# Editing a nanobody against a Nocardia PemK/MazF toxin

The target is a type II toxin-antitoxin system PemK/MazF family toxin from Nocardia.

Target sequence: MNEPTSQGEIWLVHTIAGRQFTVVVVDSTHMVRRRPAVLCARVLAAREVPSSLALLTVPLGDNQVVGVHEVSAFTRCSFLEHKGRLSDAELEQLNVCLRARFEL

Starting nanobody, numbered sequentially like the target: QVQLQESGGGLVQAGGSLRLSCAASGTTSSIFKMGWYRQAPGKERELVAGISRSGTALYADSVKSRFTISRDNAKNTVYLQMNSLKPEDTAVYYCAALVVGRRVREYWGQGTQVTVSS

In silico complex, binder last:
């Protein structure tokens, strides 16, 4: 039905506990299309990110950021609503931040 | 390889201004983000301001409207204009850079002391 297909897509998801989050797909497009669960990073208010990690964030406007310090897997049934996707510039930032997290 | 050199710290009275600079050397690679952190005695290091290669800035709430971060990409230099300084701004200020080379790494300067007297 309604499922992620590529890196950088922005989605509303639900957790096992029943909460809803906005997330960005961080898995490569190849992995997204082949795996039953998809790695995502949370969209957070800028103040929710530990200040020591703030350079490892992707600003989205409206005082929101993507933080690569919290990456979780979500099953395909967790994906509720497609909200859009990152711009090319934002996706570049995401990938740089992911590489920085792992010193790659 | 990459070295960050801070300058511009010092002693200033409350209400005054200082301008910090940080020059990056040892790389021709893209410096993706640069920023300033600070650490006061007995406290954890915290972000003050960060700026992307394109000029998009992020500020800590405590310094918003008083501090302005800017960068000169040609010189690989970041600046922090600090206005309306308060004793609470007293700290060692560290430059940090996220550099995209063979690997993406975060580098830190040695720090510069800023002291704001009442």
């Amino acid at each position: 039905m309604n499922e992620p297909t590529s890196q950088g897509e922005i989605w509303l998801v639900h957790t096992i506990a029943g909460r809803q989050f906005t997330v960005v797909v961080v898995d490569s497009t190849h992995m997204v299309r082949r795996r039953p669960a998809v790695l995502c990073a949370r969209v957070l208010a800028a103040r929710e990110v530990p200040s020591s990690l703030a350079l490892l964030t992707v600003p989205l406007g409206d005082n929101q950021v993507v933080g690569v310090h919290e990456v979780s897997a979500f099953t395909r049934c967790s994906f509720l609503e497609h909200k859009g996707r990152l711009s090319d510039a934002e996706l570049e930032q995401l990938n740089v931040c992911l590489r920085a997290r792992f010193e790659l | 390889q990459v070295q960050l050199q801070e300058s511009g710290g010092g002693l200033v009275q409350a209400g005054g201004s200082l301008r910090l600079s940080c020059a990056a050397s040892g790389t021709t690679s893209s410096i993706f983000k640069m920023g300033w952190y600070r650490q006061a005695p007995g406290k954890e290091r915290e972000l003050v301001a960060g700026i992307s290669r394109s000029g998009t800035a992020l500020y800590a709430d405590s310094v918003k409207s008083r501090f302005t971060i800017s960068r000169d990409n040609a010189k690989n230099t970041v600046y922090l204009q600090m206005n309306s300084l308060k004793p609470e701004d007293t700290a060692v200020y560290y430059c940090a850079a996220l550099v995209v080379g063979r690997r993406v790494r975060e580098y830190w300067g040695q720090g510069t002391q800023v002291t704001v007297s009442s």

All structures and outcomes here come from computational modelling rather than measurement.

## Arginine 102 to tyrosine

Does changing the binder's arginine 102 to tyrosine favour binding?

Prediction: The edit is neutral, and the starting design remains the current lead. In CDR3, Arg102 hydrogen-bonds through its backbone to target Arg99, which tyrosine only grazes. Binder Lys33 also stops packing against target Leu55, but neither loss carries an evident cost.

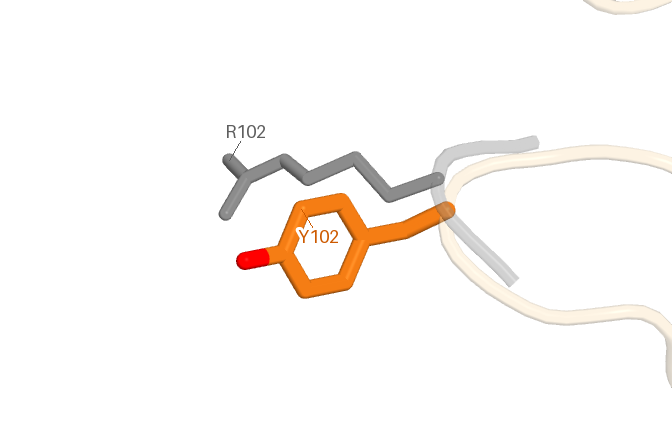
Arginine 102 to tyrosine, with the old side chain gray, the new one orange and no target residue (blue in these close-ups) near enough to draw. Dashes in these pictures mark polar contacts in a single prediction; the discussion ignores those that don't recur across predictions.

## Arginine 103 to lysine

Does the arginine 103 to lysine mutant bind more tightly than the current lead?

Prediction: No, binding is essentially unchanged, so arginine stays. Both side chains are long and positively charged, and both rest against target Glu103 and Leu104 from CDR3.

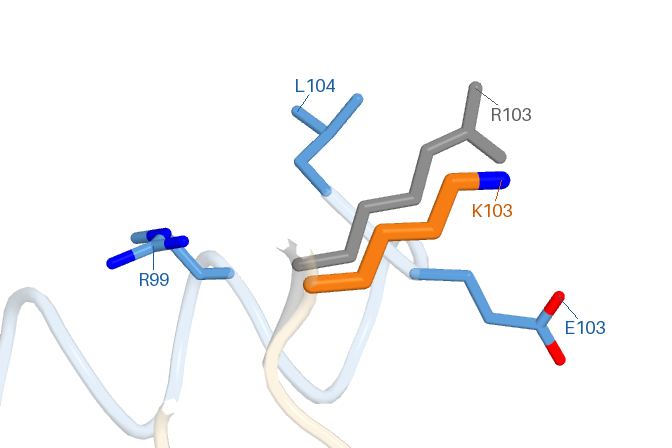
Arginine 103 to lysine, beside target Arg99, Glu103 and Leu104.

## Arginine 53 to isoleucine

Is arginine 53 to isoleucine tolerated without loss of affinity?

Prediction: Yes, affinity holds level, and the current lead stands. Arg53 in CDR2 forms a salt bridge with target Glu92, whereas isoleucine finds no lasting partner. The bridge apparently adds little, perhaps because water competes for both charges.

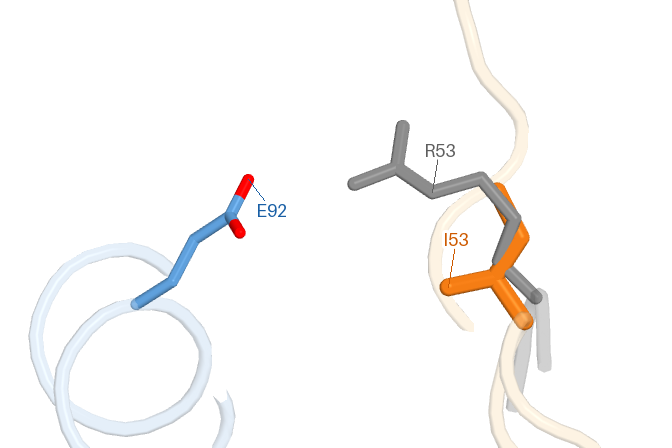
Arginine 53 to isoleucine, beside target Glu92.

## Leucine 58 to valine

How would leucine 58 to valine change the binder's engagement with the target?

Prediction: Engagement stays about the same, so the edit is set aside. Leu58 in CDR2 only brushes target Ala54 and Thr57, and the shorter valine only brushes target Pro59. One marginal contact replaces another.

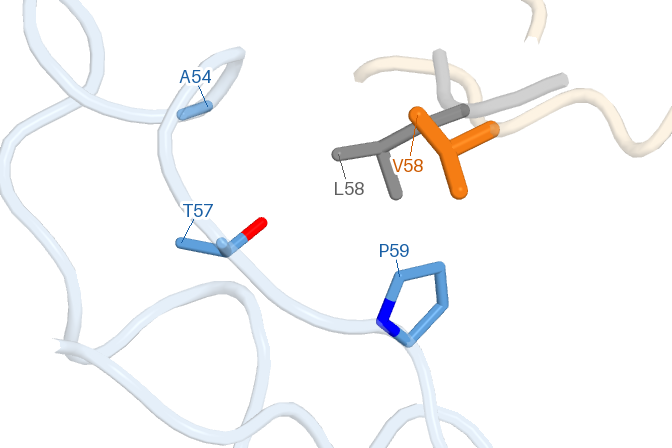
Leucine 58 to valine, near target Ala54, Thr57 and Pro59.

## Valine 104 to serine

Is valine 104 to serine a favourable change?

Prediction: No, it is unfavourable and is dropped. Val104 in CDR3 nestles against target Val96, Arg99 and Ala100 and shares a backbone hydrogen bond with target Leu104. Small, polar serine probably suits this largely nonpolar patch poorly, although the mutant's pose is too uncertain to show its contacts.

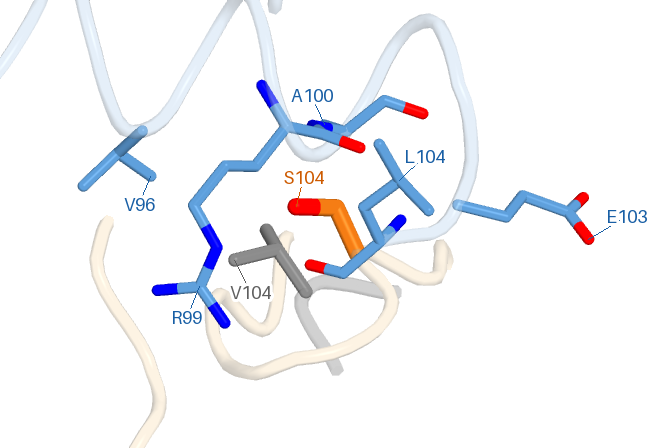
Valine 104 to serine, overlaid on the earlier design's pose with target Val96, Arg99, Ala100, Glu103 and Leu104.

## Leucine 98 to tryptophan

Does leucine 98 to tryptophan tighten binding?

Prediction: Yes, binding is much tighter, and this mutant becomes the current lead. From CDR3, Leu98 packs only against target Leu56, while tryptophan spans target Leu55, Leu56 and Ala100. Its broad rings likely cover hydrophobic surface that leucine cannot reach.

Elsewhere, binder Phe32 trades target Glu92 for Cys97, and the framework's Tyr37 and Leu47 gain hydrogen bonds with target Ser51, suggesting that the wider interface settles too.

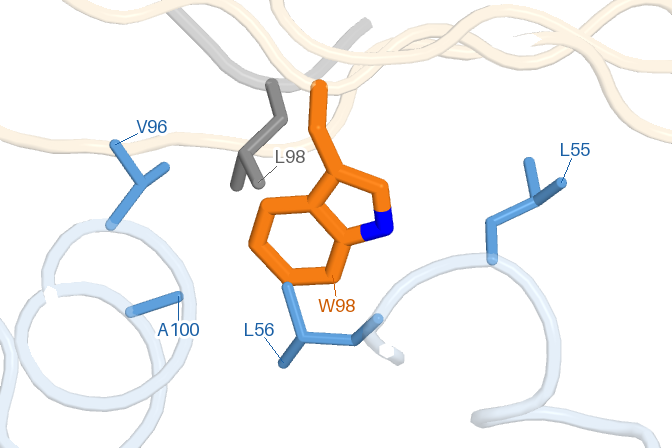
Leucine 98 to tryptophan, among target Leu55, Leu56, Val96 and Ala100.

## Valine 104 to tryptophan

Can the binder take valine 104 to tryptophan without losing affinity?

Prediction: No, affinity falls sharply, and valine stays. Valine sits against target Val96, Arg99 and Ala100, but the tryptophan mutant cannot be placed reliably. Crowding is a plausible cause. Together with serine, this suggests a site that needs a side chain both nonpolar and compact.

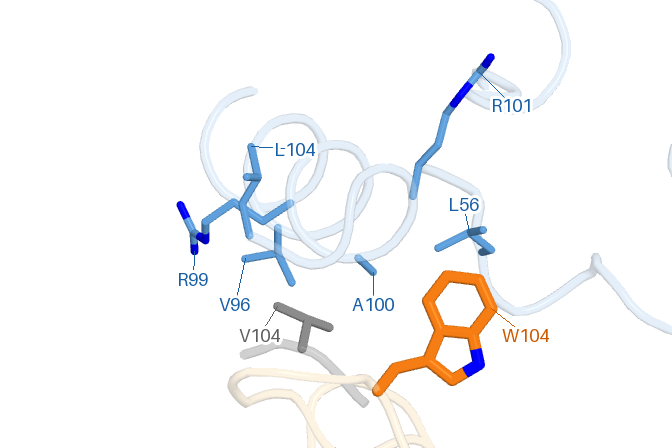
Valine 104 to tryptophan, near target Leu56, Val96, Arg99, Ala100, Arg101 and Leu104.

## Leucine 58 to isoleucine

What does leucine 58 to isoleucine do to engagement?

Prediction: It strengthens engagement, and the mutant takes over as the current lead. Leucine skims target Ala46, Ala54 and Thr57, whereas isoleucine packs against Ala46. Binder Tyr59 also gains a backbone hydrogen bond to target Asn63. Isoleucine branches near the backbone like valine but reaches farther, which may explain the fit, although valine was tried before Trp98 was present.

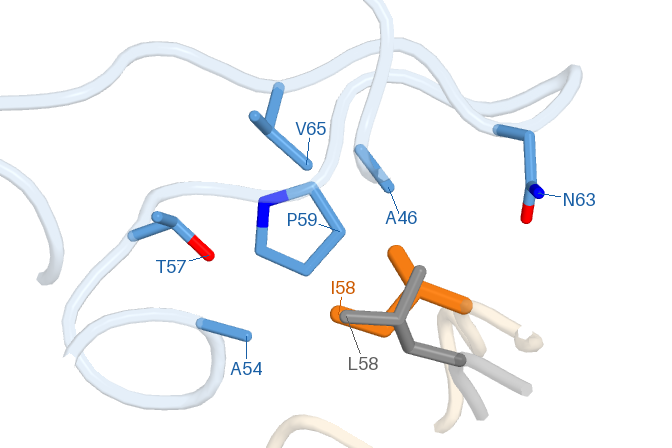
Leucine 58 to isoleucine, near target Ala46, Ala54, Thr57, Pro59, Asn63 and Val65.

## Lysine 33 to asparagine

Would lysine 33 to asparagine be favourable for binding?

Prediction: Yes, it is favourable and joins the current lead. Both residues hydrogen-bond from CDR1 to the backbone of target Leu55 and Thr57 and pack against Leu55, though asparagine gives up target Pro59. Binder Ile58 gains contact with target Val65, and binder Arg103 with target Glu103. The short amide may supply the same bonds without burying a charge or immobilising a long chain.

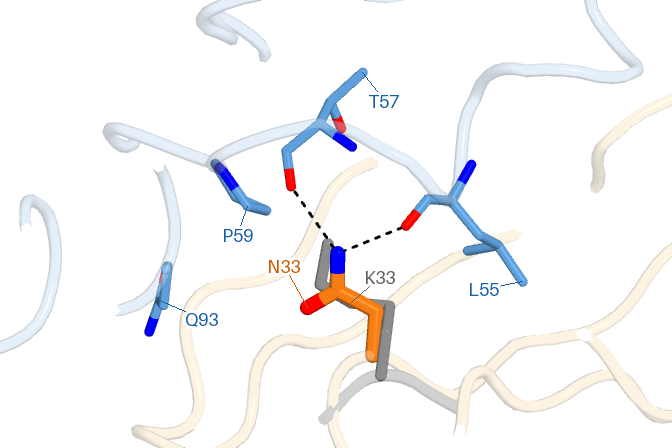
Lysine 33 to asparagine, beside target Leu55, Thr57, Pro59 and Gln93.

## Phenylalanine 32 to tyrosine

Does the phenylalanine 32 to tyrosine mutant bind more tightly than the current lead?

Prediction: No, binding is about equal, and phenylalanine stays. This CDR1 ring lies against target Gln93, Val96 and Cys97. Tyrosine loses Cys97 but packs against and hydrogen-bonds to target Glu92. Binder Arg103 gains target Leu104, while binder Tyr37 loses packing with target Ser51 and binder Gly101 its bond to target Arg99. Gains and losses seem to cancel.

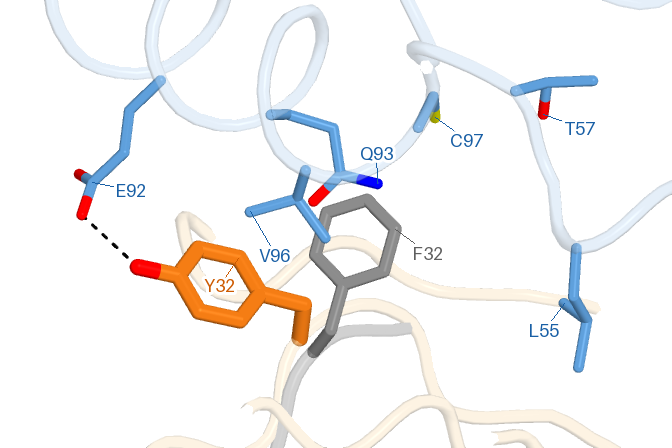
Phenylalanine 32 to tyrosine, near target Leu55, Thr57, Glu92, Gln93, Val96 and Cys97.

## Arginine 53 to leucine

Is affinity preserved on changing arginine 53 to leucine?

Prediction: Yes, it is unchanged, and the current lead stands. Arg53 now only grazes target Glu92, and leucine only grazes target Gln93. As with isoleucine, the position looks peripheral.

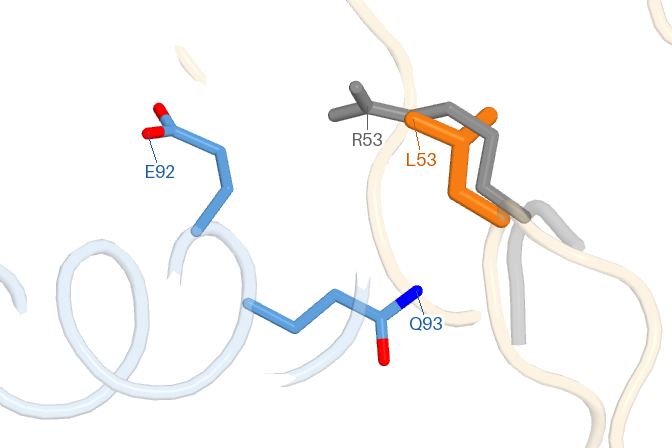
Arginine 53 to leucine, near target Glu92 and Gln93.

## Arginine 103 to phenylalanine

How does engagement respond to arginine 103 to phenylalanine?

Prediction: It remains much the same, so the edit is not kept. Arginine rests against target Glu103, while the ring makes only glancing contact with target Arg99 and Glu103. Positive charge appears dispensable here despite the acidic neighbour.

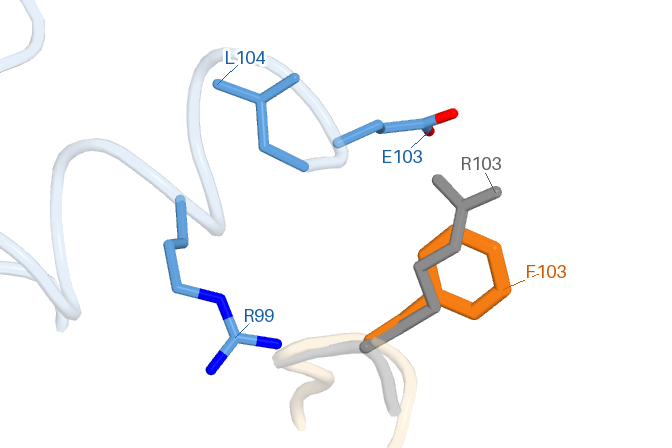
Arginine 103 to phenylalanine, near target Arg99, Glu103 and Leu104.

## Asparagine 33 to valine

Is asparagine 33 to valine a favourable edit?

Prediction: No, it is unfavourable, and asparagine stays. Valine still packs against target Leu55, but its side chain cannot hydrogen-bond to the backbone of target Leu55 and Thr57. Binder Tyr37 also loses packing with target Ser51. The bonds that lysine and asparagine both provide probably matter.

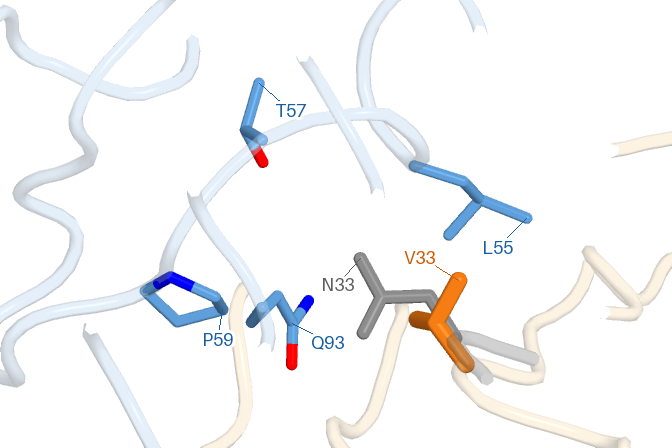
Asparagine 33 to valine, beside target Leu55, Thr57, Pro59 and Gln93.

## Phenylalanine 32 to valine

Does phenylalanine 32 to valine give tighter binding?

Prediction: No, binding is weaker, and the edit is dropped. Of the ring's partners, target Gln93, Val96 and Cys97, valine keeps only Val96. Binder Tyr37 and Leu47 also lose packing. New hydrogen bonds from binder Asn33 to target Gln93 and binder Tyr37 to target Leu55 apparently cannot compensate. Since tyrosine is tolerated, an aromatic ring's breadth seems important.

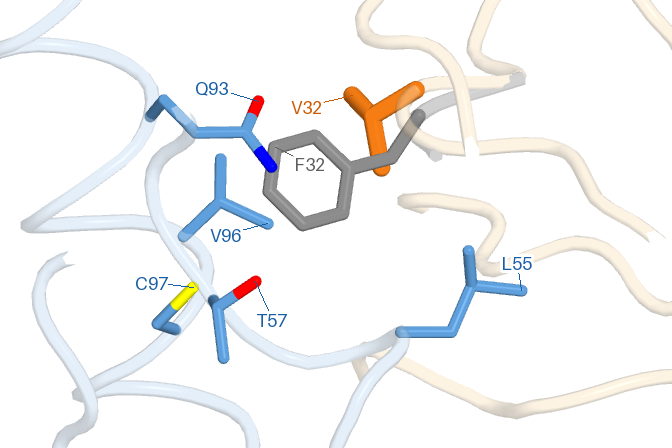
Phenylalanine 32 to valine, near target Leu55, Thr57, Gln93, Val96 and Cys97.

## Tyrosine 59 to phenylalanine

Is tyrosine 59 to phenylalanine tolerated?

Prediction: Yes, with affinity unchanged, so the current lead stands. This CDR2 residue bonds to target Asn63 through its backbone, and removing the side chain's hydroxyl leaves that bond intact.

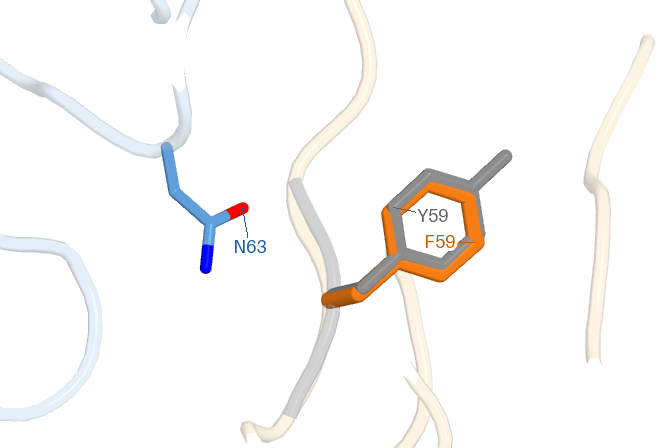
Tyrosine 59 to phenylalanine, beside target Asn63.

## Arginine 103 to asparagine

How would arginine 103 to asparagine affect engagement?

Prediction: It leaves engagement unchanged, and arginine stays. Asparagine gives up packing against target Glu103 and just brushes target Arg99. Binder Asn33 gains a hydrogen bond to target Gln93, while binder Gly101 loses one to target Arg99. Position 103 again appears permissive.

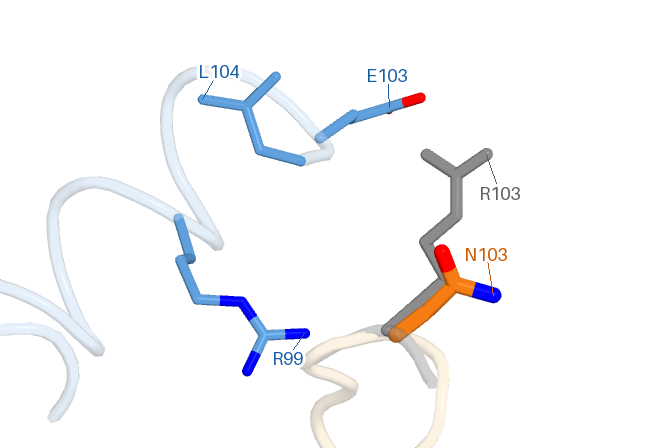
Arginine 103 to asparagine, near target Arg99, Glu103 and Leu104.

## Glycine 50 to histidine

Does glycine 50 to histidine favour binding?

Prediction: No, it is unfavourable and is not kept. Gly50 in CDR2 lightly touches target Leu55. Histidine packs against target Ala54 and Leu55 and hydrogen-bonds to the Ala54 backbone. Binder Ile58 gains target Asn63, while binder Leu47 loses target Leu55. These mostly added contacts do not explain the decline, though crowding is possible.

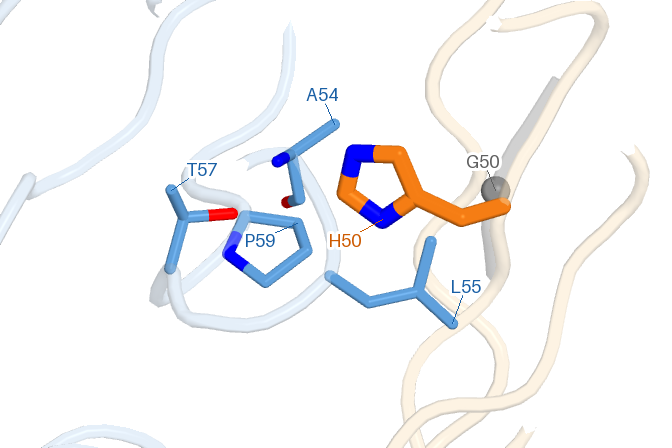
Glycine 50 to histidine, near target Ala54, Leu55, Thr57 and Pro59.

## The resulting design

The best design combines leucine 98 to tryptophan, leucine 58 to isoleucine and lysine 33 to asparagine. It has a confidently modelled interface and is predicted to bind far better than the starting nanobody.

Final sequence: QVQLQESGGGLVQAGGSLRLSCAASGTTSSIFNMGWYRQAPGKERELVAGISRSGTAIYADSVKSRFTISRDNAKNTVYLQMNSLKPEDTAVYYCAAWVVGRRVREYWGQGTQVTVSS

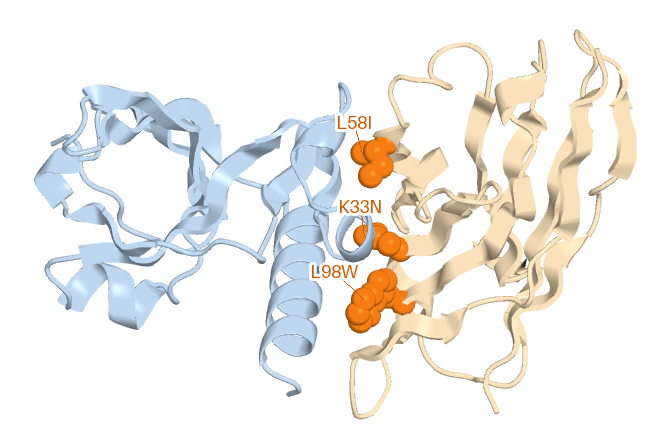
The final complex, with the target pale blue, the binder pale orange and side chains that differ from the start as orange spheres.

## What the target wants

The predictions favour nonpolar side chains sized to each site. Binder position 98 benefits from a broad tryptophan across target Leu55, Leu56 and Ala100. Position 32 prefers an aromatic ring over target Gln93 and Val96, and position 104 a compact valine against target Val96, Arg99 and Ala100. Isoleucine suits position 58, beside target Ala46, Pro59 and Val65.

The key polar site is binder position 33, where a short, neutral asparagine bonds to the backbone of target Leu55 and Thr57. Binder Tyr37 and Leu47 contact the target around Ser51 and Leu55, and binder Asp61 pairs with target Arg47, but these remain untested. The edits tried at binder positions 53, 59, 102 and 103 make little predicted difference.

The predictions argue against shrinking the binder's ring at 32, removing the hydrogen-bonding group at 33, putting histidine at 50, or making 104 either small and polar or bulky.